# Fitting a minibinder to a beta-propeller repeat protein

The target is a PQQ-binding-like beta-propeller repeat protein from Gammaproteobacteria, possibly a single domain of it: MCPGFQSNSRPAPPVVAPIERNGIRYEQDMQSYDHGGDQPGGYLTAIDVKTGERLWMVKVYEVSDQSESGVDSIGIYFKSMALIPGRDALEIEDETGRRFIFDLINKTSDQVSETLIDTLGPIKIPQ

The starting design is a 63-residue minibinder: PIVLEFTEEDLEYDGYNARQIFAKYALSEADVAVIRRQIEASPYRERLLRIFERFLRRRAAAQ

The site consists mostly of target loops, plus a short helical stretch at target Ser32, Tyr33 and Asp34. The binder's opening loop lies along target residues 30–33, its first helix meets target Pro13, Ile74 and Tyr77, and its third helix runs past target Tyr33 and Pro40 to Asp65.

All structures and binding effects here are computed, and none has been measured. Each candidate is built from and compared with the best design so far, called the reference. Residues belong to the binder unless introduced as the target's.

## The opening loop and its neighbours

Is the p.Tyr13Val candidate a better binder than the starting design?

Result: Yes, it is predicted to be better, and it becomes the reference. Tyr13 packs against target Ala12, Pro13 and Met30, whereas valine sits against target Met30 and Tyr77. Gln20 also gains a hydrogen bond to the backbone of target Arg10. A compact, branched side chain may let the loop settle more comfortably.

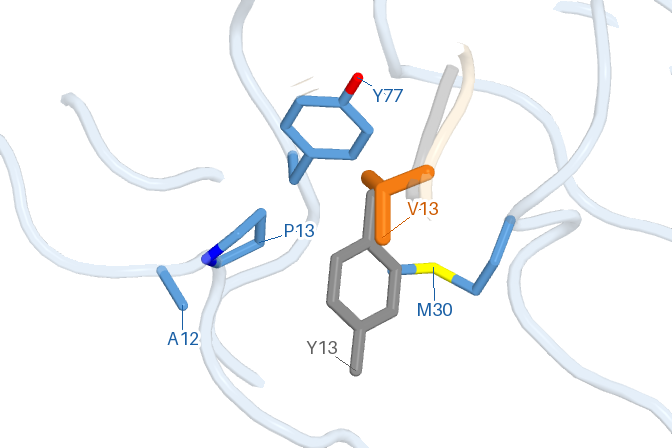
The p.Tyr13Val change, with the old side chain in gray, the new one in orange, and target Ala12, Pro13, Met30 and Tyr77 in blue. These views use one predicted model apiece and draw its polar contacts as dashes; the discussion ignores those that don't recur across predictions.

Does combining p.Tyr16Gln and p.Ala62Phe make binding tighter or looser?

Result: Much looser, by prediction, with no reliable placement on the target. Tyr16 in helix 1 lies across target residues 11–13, Ile74 and Tyr77, while Ala62 at the tip of helix 3 touches target Asp65. Either the lost ring or the new bulk beside an acid could be responsible.

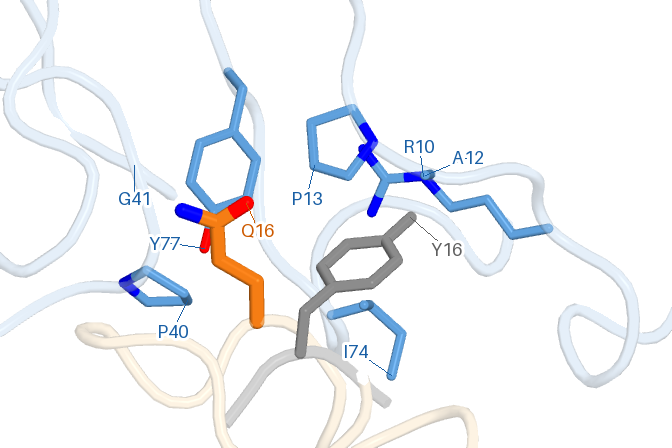
The p.Tyr16Gln change overlaid on the reference pose, near target Ala12, Pro13, Ile74 and Tyr77.

Which way does binding move with p.Val13His, p.Asp14Met and p.Arg58Tyr?

Result: Predicted binding drops steeply, and the pose becomes uncertain. In the reference, Val13 makes nonpolar contacts, Asp14 hydrogen-bonds to target Ser32 and Tyr33, and Arg58 bonds to the backbone of target Val63 and Ser64. With all three replaced, the blame cannot be divided.

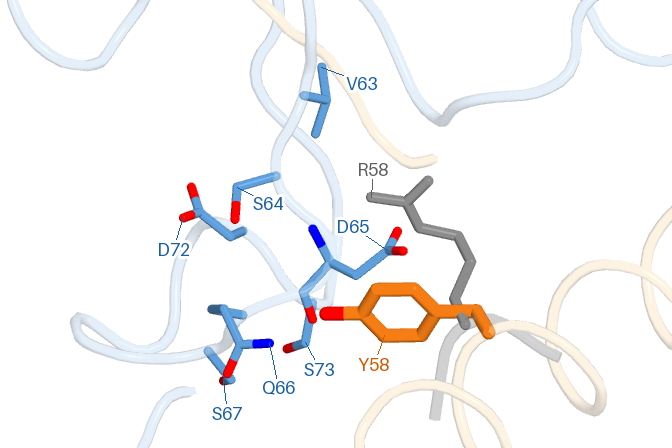
The p.Arg58Tyr change overlaid on the reference pose, near target Val63, Ser64 and Asp65.

Does p.Arg19Tyr, in helix 1, make a better binder?

Result: No, it is predicted to be poorer. Arg19 hydrogen-bonds to target Tyr77 and the backbone of target Ile74. Tyrosine only rests against target Ser73 and Ile74, and the binder shifts, costing Gln20 its contacts with target Arg10 and Ile74. Packing seems an inadequate substitute for arginine's hydrogen bonds.

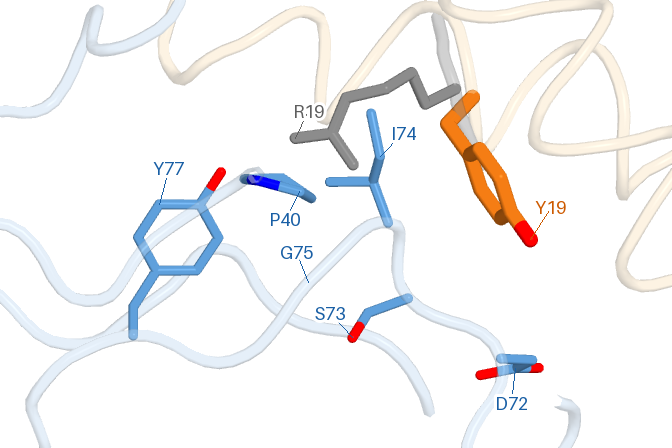
The p.Arg19Tyr change beside target Ser73, Ile74 and Tyr77.

Is the p.Asp14Trp candidate a tighter or a looser binder?

Result: Far looser in the model, which finds no dependable pose. Asp14 bonds to the side chain of target Ser32 and the backbone of target Ser32 and Tyr33, while its own backbone pairs with target Met30. A small carboxylate is well suited to accepting bonds from backbone amides. Tryptophan cannot do that and probably crowds the spot.

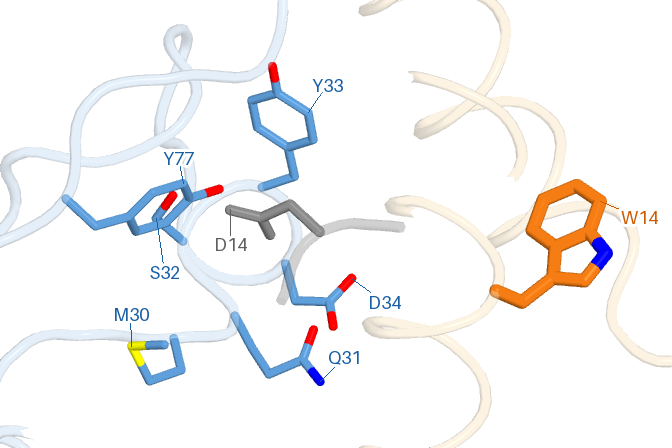
The p.Asp14Trp change overlaid on the reference pose, against target residues 30–34 and Tyr77.

## The end of helix 3 and the loop at Leu11

Where does p.Ala62Lys take binding?

Result: Downward, as computed. Alanine packs against target Asp65, and although lysine might be expected to pair with that acid, it only grazes it. A flexible charge at an exposed helix end apparently fails to repay the lost packing.

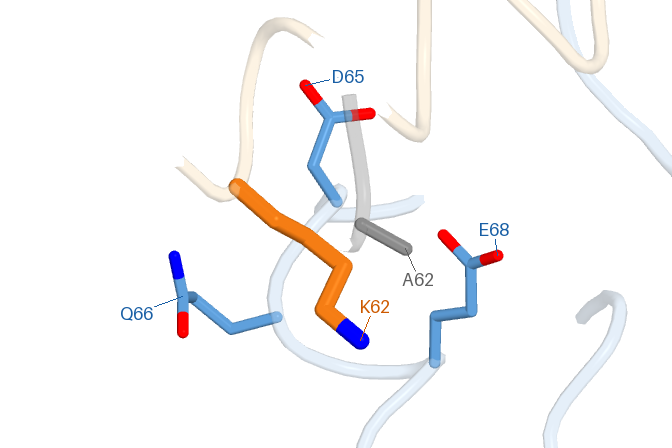
The p.Ala62Lys change near target Asp65, Gln66 and Glu68.

Do p.Leu11Ser and p.Ala61Lys improve on the reference?

Result: No, the prediction is much poorer, and the binder has no well-defined position. Leu11 bonds to target Gln31 through its backbone, which serine could also do, and Ala61 hardly reaches target Asp65. These contacts do not explain the loss, though leucine might help hold the loop in shape.

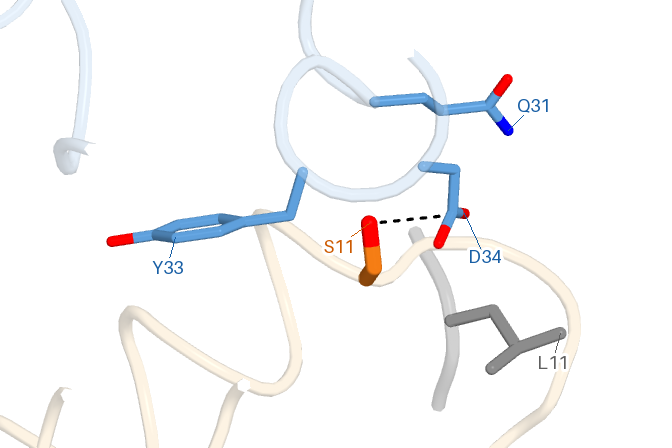
The p.Leu11Ser change near target Gln31, Tyr33 and Asp34.

Does p.Arg58Lys tighten or loosen binding?

Result: It loosens predicted binding greatly and leaves the pose in doubt. Arg58 lies on target Pro40 and bonds to the backbone of target Val63 and Ser64. Lysine keeps the charge, so what matters is probably arginine's flat guanidinium group, which can donate several hydrogen bonds across a wider span.

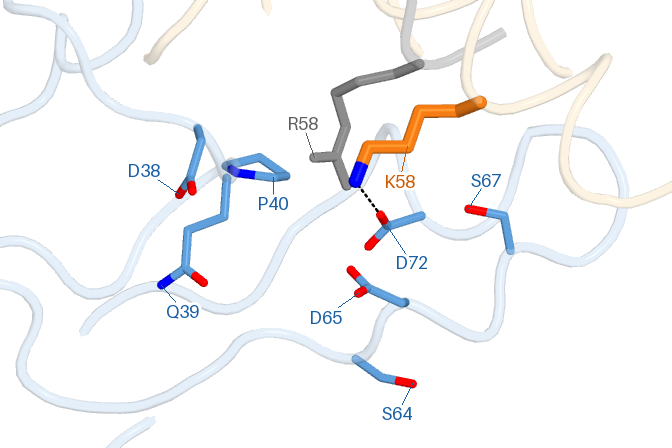
The p.Arg58Lys change near target Gln39, Pro40, Ser64 and Asp65.

## Helix 1 and the target's N-terminal stretch

In which direction do p.Tyr16Ala, p.Gln20Tyr and p.Glu29Pro move binding?

Result: Upward in the prediction, and all three are carried into the new reference. Ala16 gives up the tyrosine's broad packing and bonds to target Ser9 through its backbone. Position 20 leaves target Arg10 and Ile74 to lay its new ring on target Ser7, Asn8 and Ser9. Position 29, in helix 2, makes no lasting contact either way.

The binder shifts, letting Val13 bond to target Tyr77 and Asp14 reach target Pro40 and Gly41, while Arg19 loses its bond to target Ile74. Moving the ring one helical turn may permit a better fit, but no single change can claim the gain.

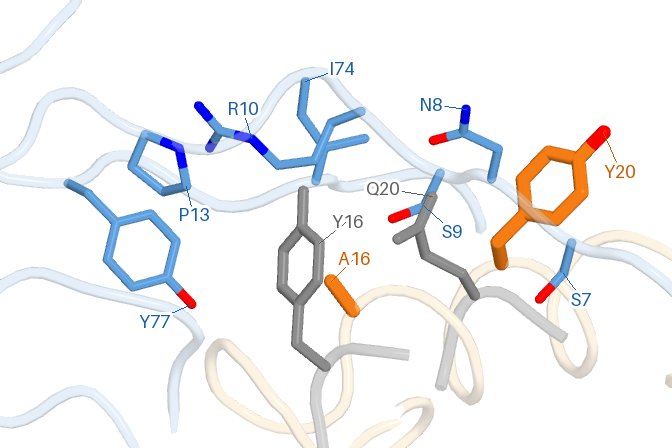
The p.Tyr16Ala and p.Gln20Tyr changes beside target residues 7–10, Pro13, Ile74 and Tyr77.

Is the candidate with p.Glu12Ala and p.Asn17Tyr the better binder?

Result: No, it is modelled as far poorer, without a trustworthy pose. Glu12 only brushes target Gln31, while Asn17 sits against target Ser7. A large ring may not fit there, although the lost glutamate could also matter.

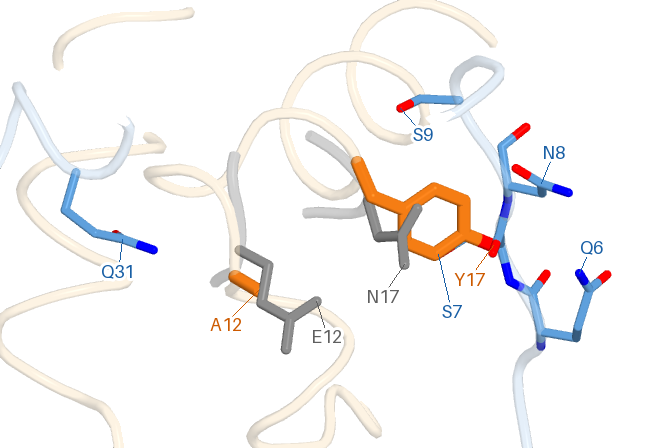
The p.Glu12Ala and p.Asn17Tyr changes overlaid on the reference pose, near target residues 6–9 and Gln31.

With p.Ala16Tyr and p.Tyr20Arg, is binding tighter or looser?

Result: Looser, by prediction. Tyr16 recovers its packing on target residues 11–13, Ile74 and Tyr77, and position 20 trades target residues 7–9 for Ile74. The binder shifts, and Leu11, Val13 and Asp14 lose backbone bonds to target Gln31, Tyr77 and Met30, respectively. Broad packing in helix 1 may come at the expense of the loop's fit.

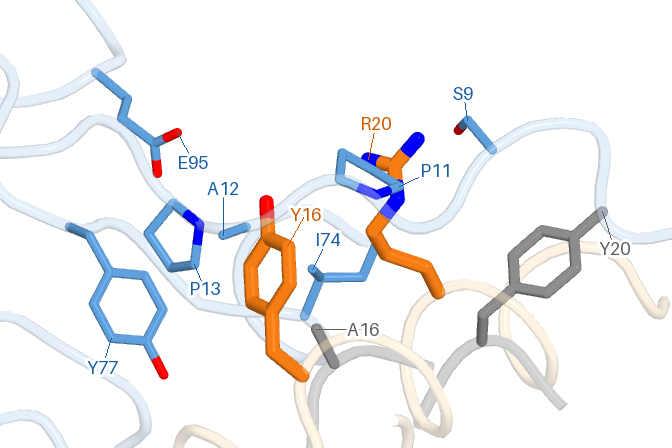
The p.Ala16Tyr and p.Tyr20Arg changes near target Ser9, Pro13, Ile74 and Tyr77.

## Around target residues 30–34 and Ser7

How does binding respond to p.Glu5Gln, p.Asp14Pro and p.Arg50Lys?

Result: It falls sharply in the computation, and no pose is convincing. Glu5 scarcely meets target Pro3, and Arg50 forms a salt bridge with target Asp34. Asp14 now bonds to target Met30, Ser32, Gly41 and Tyr77. Proline has neither a carboxylate nor a backbone NH, which makes it the likeliest cause, though it is not tested alone.

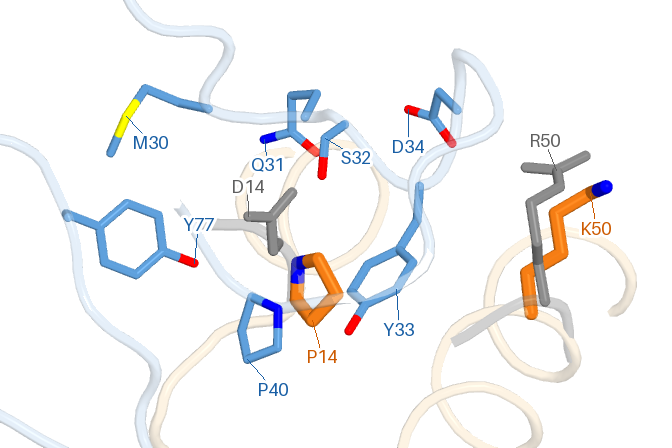
The p.Asp14Pro and p.Arg50Lys changes overlaid on the reference pose, near target residues 30–34, Pro40 and Tyr77.

Do p.Asn17Arg, p.Arg50Glu and p.Arg54Lys give a better binder?

Result: No, they give a much poorer one in the model, with an unsettled pose. Position 17 grows longer beside target Ser7, and position 50 becomes acidic beside target Asp34. Position 54 loses an arginine that packs on target Tyr33 and Asp38 and bonds to the backbone of target Gly37. Charge repulsion is one plausible cause among several.

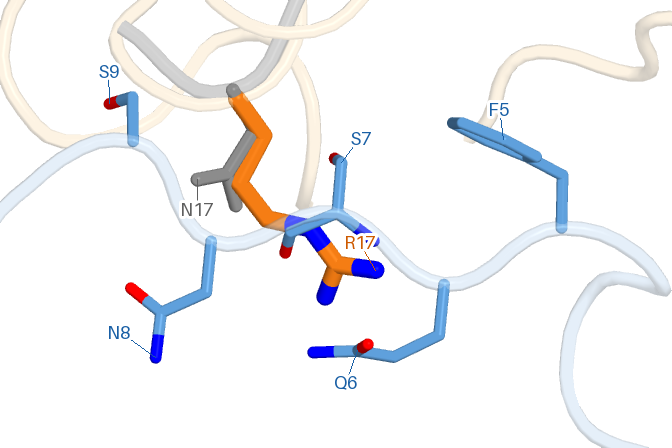
The p.Asn17Arg change overlaid on the reference pose, beside target residues 5–9.

## Helices 1 and 2

Is binding tighter or looser with p.Lys24Arg, in helix 1?

Result: Much looser, as predicted. Neither residue holds a steady contact with the target, yet the binder shifts. Leu11 loses its bond to target Gln31, Asp14 exchanges target Gly41 for Tyr33 as a bonding partner, and Ala23 leaves target Val71. Why so mild a change should do this is unclear.

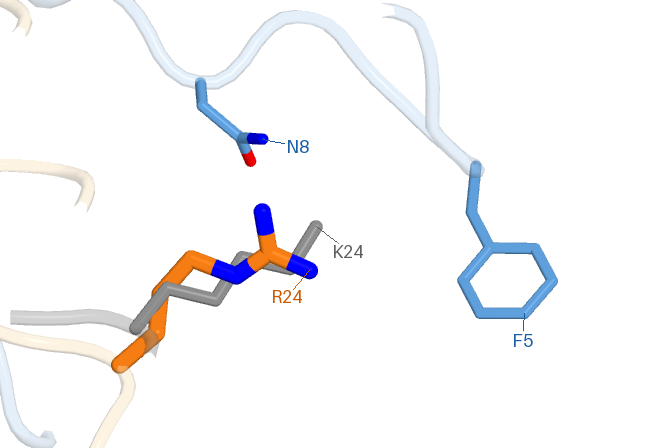
The p.Lys24Arg change with target Phe5 and Asn8.

Which way does p.Arg19Ile push binding?

Result: Far downward in the prediction, with no secure pose. In this reference, Arg19 packs on target Pro40 and bonds to the backbone of target Ser73. Isoleucine is shorter and its side chain cannot donate a hydrogen bond, so it presumably leaves that loop untethered.

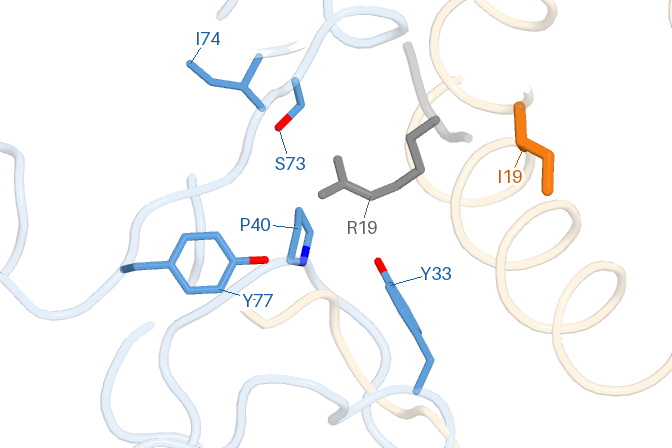
The p.Arg19Ile change overlaid on the reference pose, near target Pro40, Ser73 and Ile74.

Does p.Val34Ala, in helix 2, beat the reference?

Result: No, its computed binding is far weaker. Position 34 has no regular target contact before or after. Asp14 moves from target Pro40 and Gly41 toward target residues 31–33, and Ala23 loses target Val71. Valine may support the binder's own fold, but the contacts do not account for so large a drop.

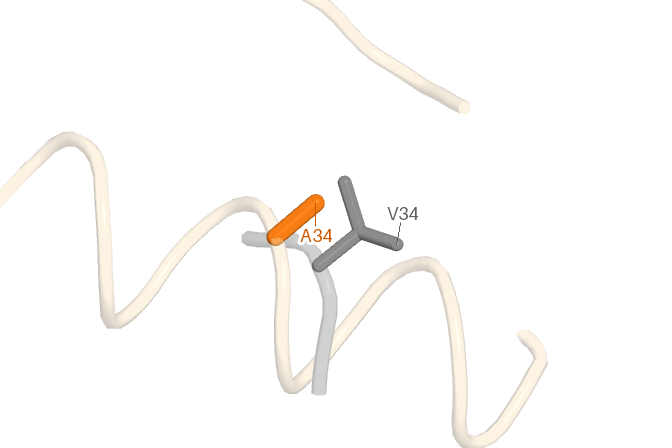
The p.Val34Ala change, with no target residue close enough to be drawn.

Do p.Arg19Phe and p.Ile21Phe together tighten or loosen binding?

Result: They are expected to loosen it greatly, and the placement is unreliable. Phenylalanine cannot reproduce the bond from Arg19 to target Ser73, while Ile21 has only a glancing contact with target Ser7. The earlier changes at position 19 point to the missing arginine, though the second ring may contribute.

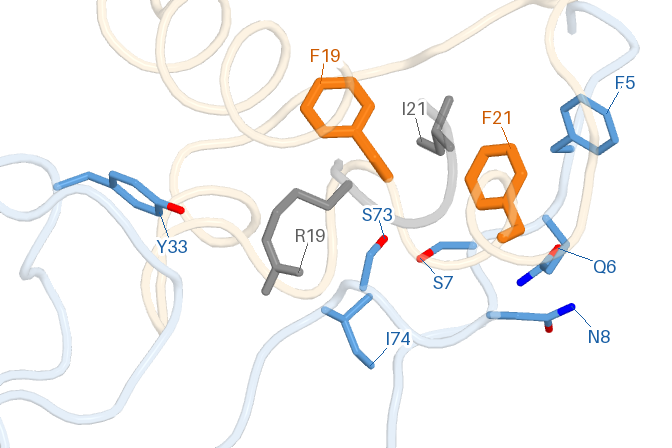
The p.Arg19Phe and p.Ile21Phe changes near target Phe5, Ser7, Ser73 and Ile74.

## Around target Tyr33 and Pro40

Where does binding go with p.Arg50Tyr and p.Arg57Glu, both in helix 3?

Result: Predicted binding goes up, and both changes join the reference. Position 50 gives up its salt bridge with target Asp34 to pack on target Tyr33 and Gly36 and bond to the backbone of target Gly36 and Gly37. Glycines leave the backbone exposed, which should suit a flat ring with a hydroxyl tip.

Asp14 gains bonds to target Gln31 and Tyr33, while Arg47 and Arg54 lose theirs to target Gln31 and Gly37, respectively. Position 57 has no consistent target contact, but its charge reversal could share the credit.

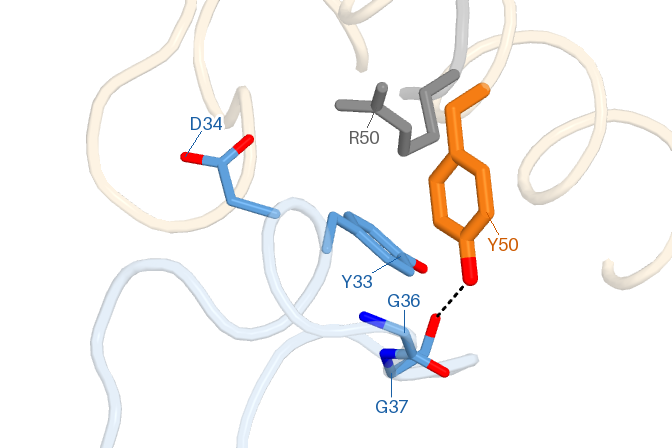
The p.Arg50Tyr change beside target Tyr33, Asp34, Gly36 and Gly37.

On this new reference, does p.Arg19Tyr make a better binder?

Result: No, it is predicted to be far poorer. Arg19 here bonds to the backbone of target Asp72 and Ser73, whereas tyrosine merely packs on target Pro40 and Ile74. The binder shifts, and Leu11 and Val13 lose backbone bonds to target Gln31 and Tyr77. Arginine's grip seems to steady the opening loop as well.

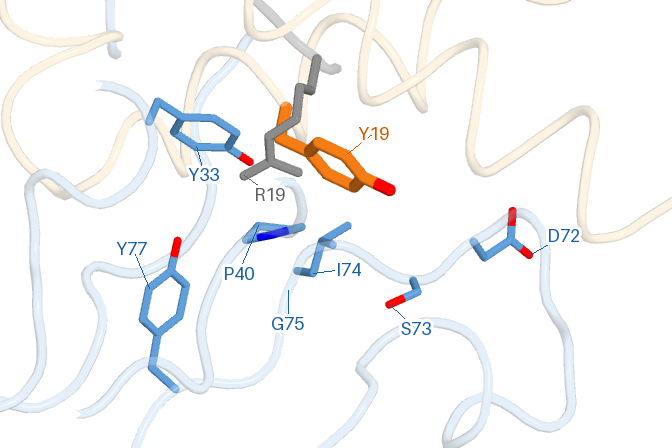
The p.Arg19Tyr change near target Pro40, Asp72, Ser73 and Ile74.

## The interface as a whole

The best design carries p.Tyr13Val, p.Tyr16Ala, p.Gln20Tyr, p.Glu29Pro, p.Arg50Tyr and p.Arg57Glu. It is predicted to bind far better than the starting design, and its interface is modelled with confidence.

Its sequence is: PIVLEFTEEDLEVDGANARYIFAKYALSPADVAVIRRQIEASPYRERLLYIFERFLERRAAAQ

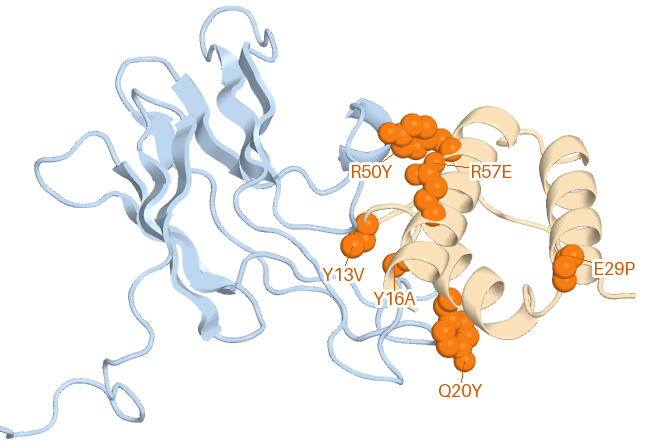
The final complex, with the target in pale blue, the binder in pale orange, and side chains that differ from the start as orange spheres.

The predictions favor a binder that hydrogen-bonds to this target's exposed backbone. Asp14 is the hub, a small acid tucked against target residues 30–33, Gly41 and Tyr77. Arg19 holds the backbone of target Asp72 and Ser73, and Arg58 crosses target Gln39 and Pro40 to reach the backbone of target Val63. Both positions appear to need arginine, and at 58 even lysine falls far short.

Around these anchors, the models prefer compact valine at 13, against target Pro13, Met30 and Tyr77. Though tested only in combinations, alanine at 16 with tyrosine at 20 suits target Asn8 and Ser9, and tyrosine at 50 suits target Tyr33, Gly36 and Gly37. Asn17 bonds to target Ser9, Arg47 pairs with target Asp34, and Ile51 and Arg54 pack on target Tyr33.

The predictions argue against bulk at 14, aromatic or nonpolar replacements at 19 and lysine at 62, and more tentatively against large residues at 17. They also favor keeping Lys24 and Val34, where even mild changes away from the contact surface sharply weaken modelled binding.